A tyrosine stood out as the only aromatic residue at the binding site, which also took in an acidic helix face and a loop near the N-terminus. It belonged to the target, a Streptomycetaceae protein containing a methylated-DNA-[protein]-cysteine S-methyltransferase DNA binding domain. All structures and binding effects described here were computed, and none was measured.

Target sequence: MTDSGTDDGEGALPPFAESVLDLTERIPPGRVMTYGDVAEYLGEGGPRQVGRVMALYGGAVPWWRVIRADGALLPGHEQRALARYREEGTPLRSTAGRGPARGSRAAEDLPRVDLKLARWDGR

Starting minibinder, 68 residues: LILTEDQRRRLERLIRIIPMLEERIRRVRRRGGGGESEAELEMLEEALRVTIRHLEEYVEELIAAAAQ

Backbone model:
Amino acid sequence: MTDSGTDDGEGALPPFAESVLDLTERIPPGRVMTYGDVAEYLGEGGPRQVGRVMALYGGAVPWWRVIRADGALLPGHEQRALARYREEGTPLRSTAGRGPARGSRAAEDLPRVDLKLARWDGR
Amino acid sequence: LILTEDQRRRLERLIRIIPMLEERIRRVRRRGGGGESEAELEMLEEALRVTIRHLEEYVEELIAAAAQ
């Protein structure tokens, strides 16, 4: 018996993927959820499975509203995410401790999402 | 056909996913790049096929529900 999740990985999990994408569209502007928050809200899957859905399908939804738990901007999409956060008023926090490592201007301009203020509880 | 707000949102999302995946496939093909690009391309093409099938099934569901 193959209870280890079956081979439905080949199916791209349309029902789960739909649930993730639908939830992402319902996150209000200026709010976020972590990948783990999404899985917990749905009662299904884990942060890795949510991340896989977002990597494949996220371009069709407000993908910047689903983030890592550390608040980091999505690698490779930092400027686009930041523009959306500024448009939406998403709370950001500066990266502390940048004094000695302030060799790069790009690093200075990469805040993180402030999850204490921005986290959405699904209501 | 008259759709609820939730049905309309879901239908519109599925319709948006298709051209988004097609554009990503075009970008990956333009880059080339060997085995990792081939694996990514295979994933994207499968996701596209699944999305099209899912859209077709959902439209059939909506039509069947409207006939009730």

In the starting model, the binder's first helix presented arginines to the target's E18, D22 and E25, then ran past target residues A55 to A60. Its second helix touched the target's A12, E18, L56 and Y57. Each mutant was made from the best design so far, called the parent, and compared with it.

## Mutant 1: A47L

A47L enlarged an alanine in the binder's second helix that rested against target Y57. Computed binding went down sharply. The leucine lay against target L56 instead, which suggested that the space beside the tyrosine was too tight for it.

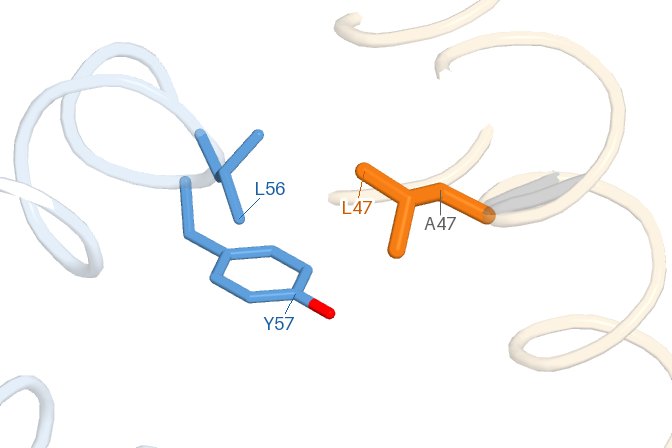
A47L near target L56 and Y57, with the old binder superposed on the new pose, the old side chain gray, the new one orange and target residues blue. In every panel, a dashed line is a polar contact in that particular model; only those that persist from model to model count as bonds in the text.

## Mutant 2: R16A

In the binder's first helix, R16 formed a salt bridge with target E25 and a hydrogen bond to the backbone of target A60. R16A was predicted to destabilize the complex greatly. Alanine made no lasting contact, and binder R10 switched from target E18 to D22. Binder M20 and R24 also lost contacts, so R16 probably helped to position the whole helix.

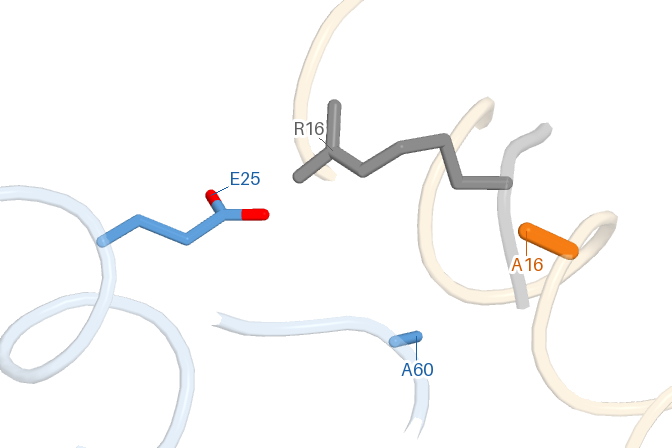
R16A beside target E25 and A60.

## Mutant 3: M20H

M20H replaced a first-helix methionine that lay across target Y57 and G59. Computed binding went down. Histidine kept the contact with G59 but not with Y57. A flexible, nonpolar chain probably fitted the tyrosine better than a rigid, more polar ring.

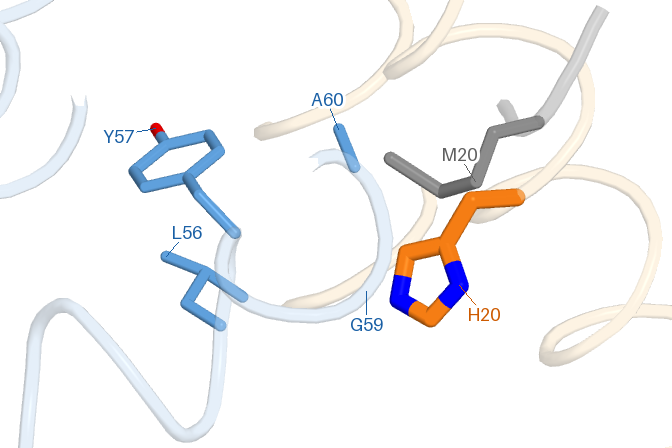
M20H with target L56, Y57, G59 and A60.

## Mutant 4: R16I

R16I put a branched hydrophobic residue in place of the binder arginine linking target E25 and A60. The predicted result was a much less stable complex. Isoleucine rested on A60, but its side chain could form neither a salt bridge nor a hydrogen bond, the likely main cost. Binder R27 also came near target R80, possibly adding repulsion.

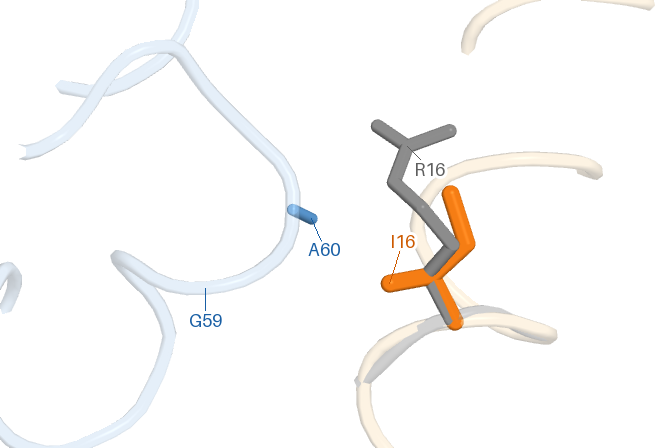
R16I near target G59 and A60, with the old binder superposed on the new pose.

## Mutant 5: R9Y

Binder R9, in the first helix, sat near another positive charge, target R26. R9Y made the position neutral and aromatic. Computed binding fell steeply. The tyrosine only grazed target D22 and E25, while binder R13 lost its salt bridge to E25 and its contact with target V61. Disturbing this neighbor may have outweighed any relief from repulsion.

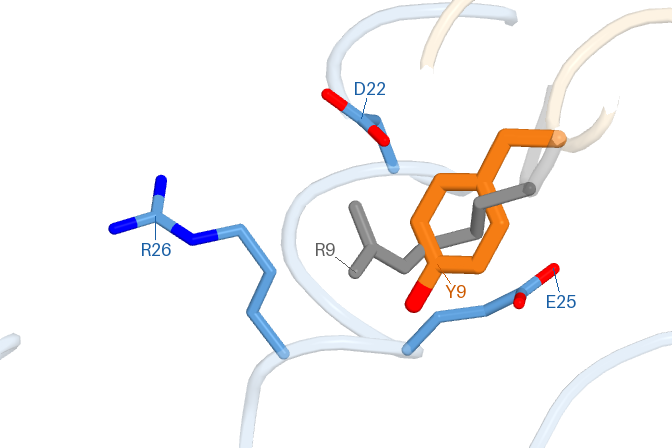
R9Y beside target D22, E25 and R26.

## Mutant 6: R16K

R16K kept the positive charge of the binder residue that bonded to target E25 and the A60 backbone. The mutation was predicted to destabilize the complex severely. Lysine lay against A60 but reproduced neither polar interaction. Taken with alanine and isoleucine, this pointed to a need for arginine's reach and its guanidinium group, which can donate hydrogen bonds across a broad span.

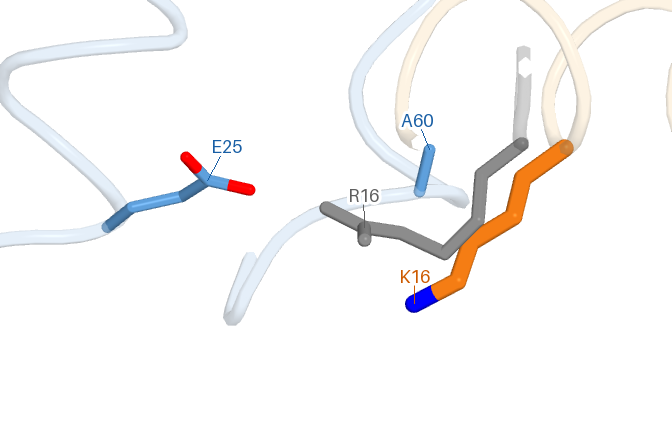
R16K with target E25 and A60.

## Mutant 7: R13Q

Binder R13, in the first helix, formed salt bridges with target E18, D22 and E25 and also leaned on target L21 and V61. R13Q shortened it and removed its charge. Computed binding dropped far below the parent's. The binder could no longer be placed reliably, so its new contacts were uncertain. Glutamine presumably could not replace a long cation amid these acids.

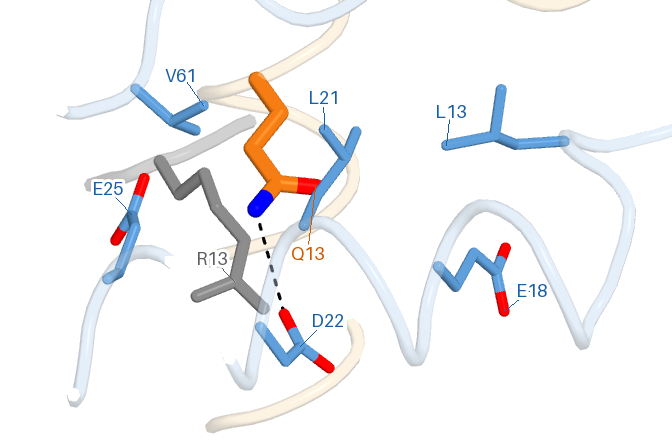
R13Q among target L13, E18, L21, D22, E25 and V61.

## Mutant 8: R9W

R9W substituted tryptophan for the binder arginine near target R26. A large destabilization was predicted. No trustworthy arrangement of the complex emerged, leaving no contacts to explain it. Together with R9Y, the result suggested that bulky aromatic rings suited this position poorly.

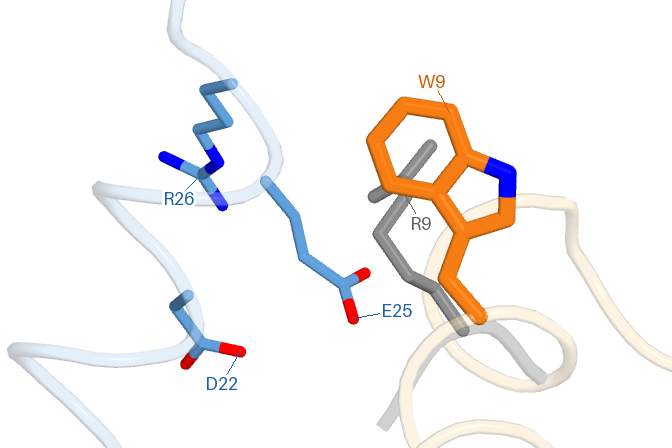
R9W near target D22, E25 and R26.

## Mutant 9: R24F

Farther along the first helix, binder R24 donated hydrogen bonds to the backbone of target A55 and L56. With R24F, computed binding went down by a wide margin. Phenylalanine only brushed those residues. Its ring has no donor for backbone carbonyls, so this end of the helix probably lost an anchor.

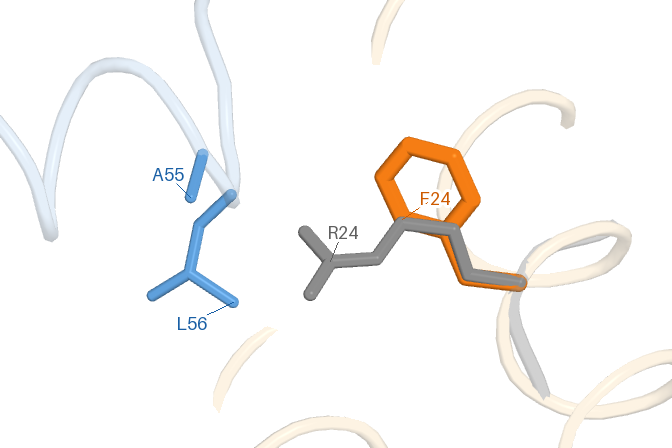
R24F beside target A55 and L56, with the old binder superposed on the new pose.

## Mutant 10: L21A

L21A trimmed a leucine in the binder's first helix that made only glancing contact with target L56 and Y57. The complex was predicted to be much less stable. Alanine had no persistent target contact, binder M20 came off Y57, and binder R24 lost its hydrogen bond to L56. The leucine may have supported the interface mainly by holding its neighbors in place.

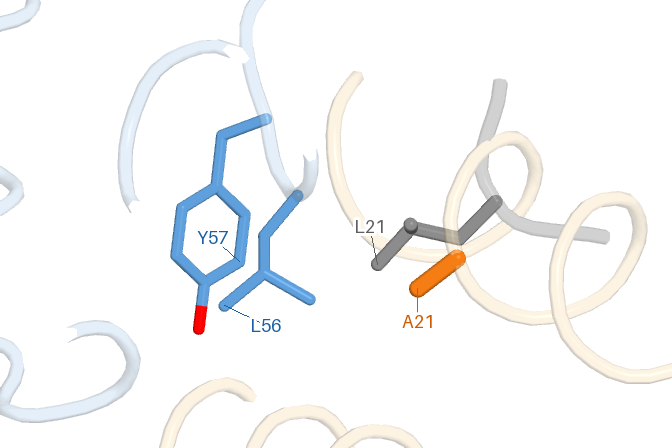
Binder mutation L21A near target L56 and Y57.

## Mutant 11: E46Q

E46Q neutralized a second-helix glutamate that skimmed target E10. Computed binding stayed about level, and the parent was kept. Glutamine made no steady contact, suggesting that any repulsion between the glutamates had mattered little at this edge of the site.

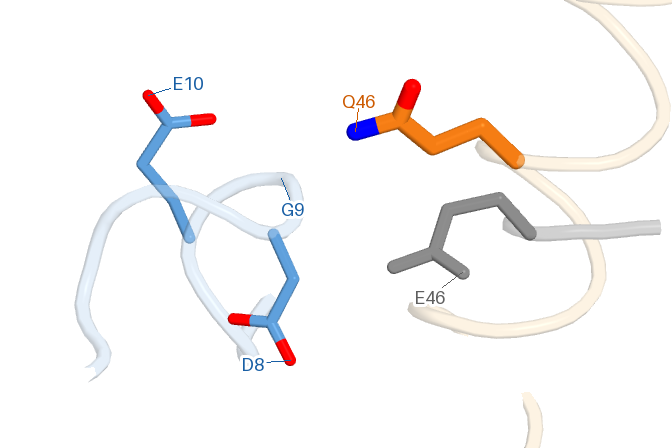
E46Q with target D8, G9 and E10.

## Mutant 12: I17V

Binder I17, in the first helix, nestled against target Y57 and A60, and I17V shortened it by a carbon. This was predicted to destabilize the complex. Valine kept the same partners, while binder L14 gained contact with target L13 and binder R13 packed less against target E25. The smaller side chain probably filled the space less completely.

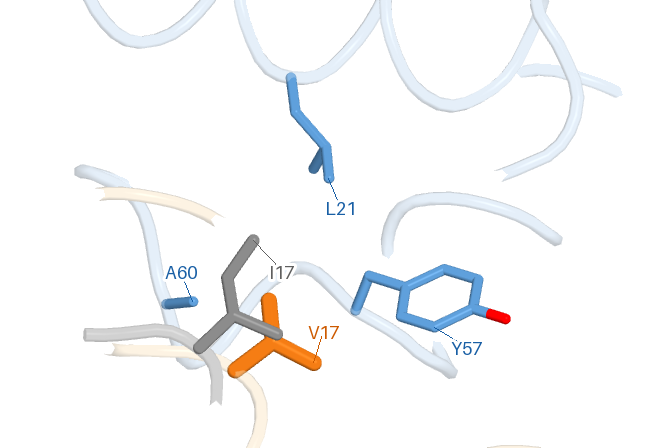
I17V among target L21, Y57 and A60.

## Mutant 13: T51V

T51V exchanged a hydroxyl for a methyl group on a second-helix residue that lightly touched target Y57. Computed binding declined. Valine made fuller contact with the tyrosine, so the contacts did not explain the loss.

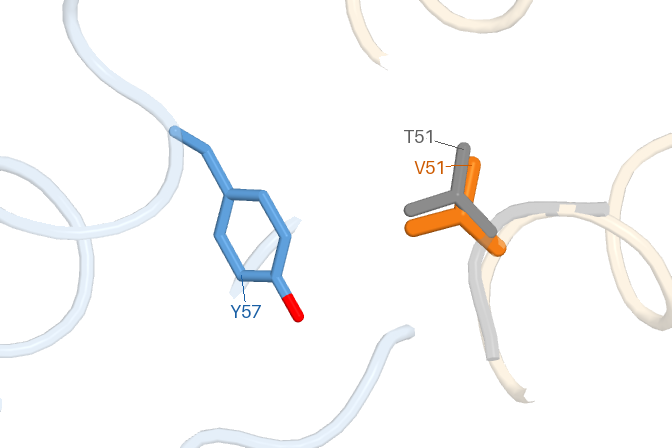
T51V beside target Y57.

## Mutant 14: R10H

R10H replaced the first-helix arginine that formed a salt bridge with target E18. The mutation was predicted to destabilize the complex heavily, and the binder's placement became too uncertain to interpret. Histidine is shorter and mostly uncharged at neutral pH, so it probably could not sustain that pairing.

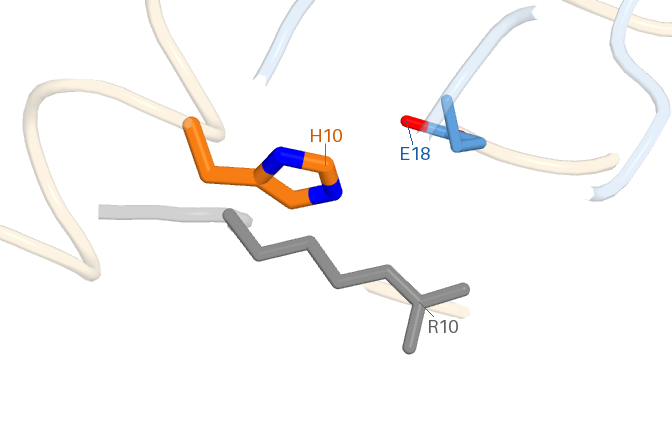
R10H beside target E18.

## Mutant 15: E57L

Binder E57, in the second helix, had no consistent contact with the target. E57L made it hydrophobic. Computed binding went up, and this mutant became the parent. Leucine just reached target G11, and binder R13 lost its salt bridge to target E18, so these contacts offered little explanation. Removing a negative charge near the target's acidic N-terminal loop may have helped.

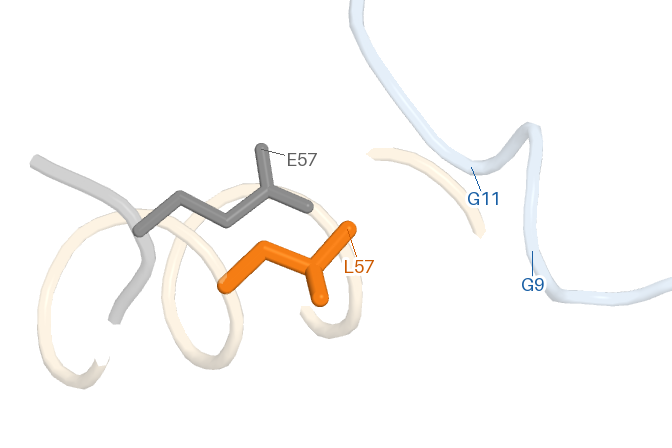
Binder mutation E57L near target G9 and G11.

## Mutant 16: H54S

In the new parent, H54 of the binder's second helix lay against target A12, L13 and E18. It hydrogen-bonded to the L13 backbone, and its own backbone bonded to that of target G11. H54S was predicted to stabilize the complex and was carried forward with E57L.

Serine kept both the hydrogen bond and the packing with L13. Binder R13 regained its salt bridge to E18 and binder V50 met G11, although binder T51 lost contact with L13. A smaller polar side chain may have held the loop while leaving E18 more accessible to arginine.

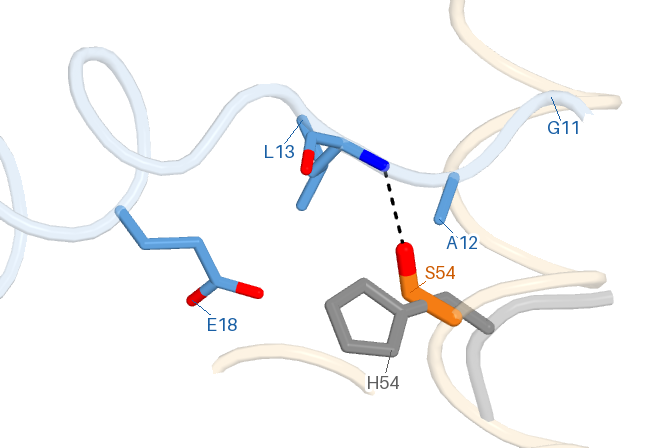
H54S with target G11, A12, L13 and E18.

## Mutant 17: L21F

L21F enlarged the binder leucine at the fringe of target L56 and Y57. Computed binding went down relative to the parent carrying E57L and H54S. Phenylalanine pressed against both target residues, and binder R9 gained a salt bridge with target D22, so the contacts did not account for the decline. Since alanine had also lowered computed binding, leucine's size and shape may have fitted this spot best.

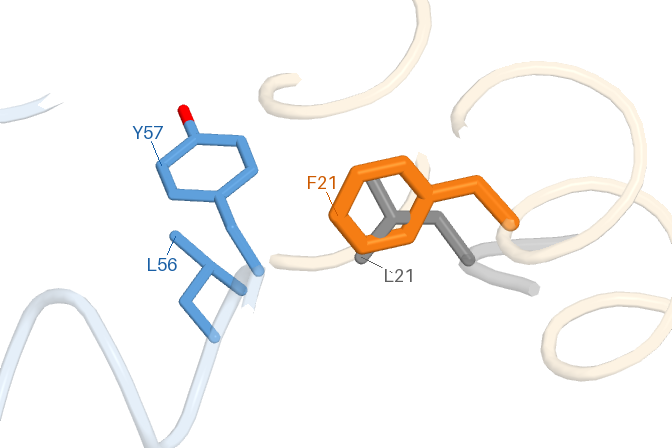
Binder mutation L21F beside target L56 and Y57.

## The resulting design

The best design carried E57L and H54S. Its computed binding was far above that of the starting design, and its interface was predicted with confidence.

Final sequence: LILTEDQRRRLERLIRIIPMLEERIRRVRRRGGGGESEAELEMLEEALRVTIRSLELYVEELIAAAAQ

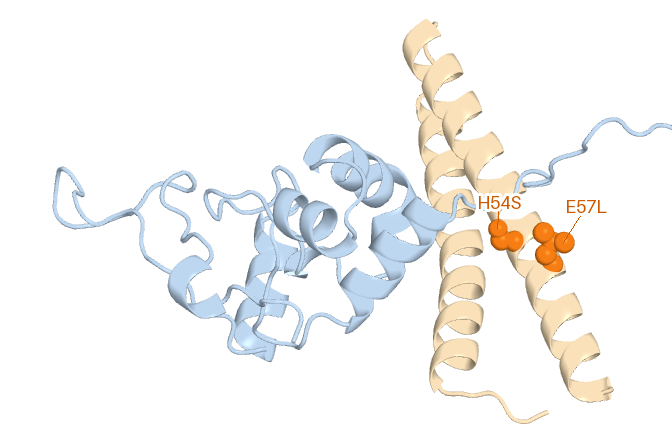
The whole final complex, with the target pale blue, the binder pale orange and the side chains changed by E57L and H54S as orange spheres.

The predictions favored arginines facing the target's acidic helix: binder R10 against E18, R13 among E18, D22 and E25, and R16 between E25 and the A60 backbone. Binder R24 supplied hydrogen bonds to the target backbone at A55 and L56. Every replacement tried at these positions greatly lowered computed binding, even lysine at position 16.

Around target Y57, the models preferred the existing nonpolar fit of binder I17, M20 and a small A47, with L21 and the polar T51 at the margin. Along the target loop from G11 to L13, they favored a small hydrogen-bonding serine at binder position 54 and leucine over glutamate at 57, alongside packing from binder V50 and R53, which were not varied. The changes to avoid in the binder, according to the predictions, were removing the anchoring arginines, trimming I17 or L21, enlarging A47, and placing aromatic rings at positions 9, 20, 21 or 24.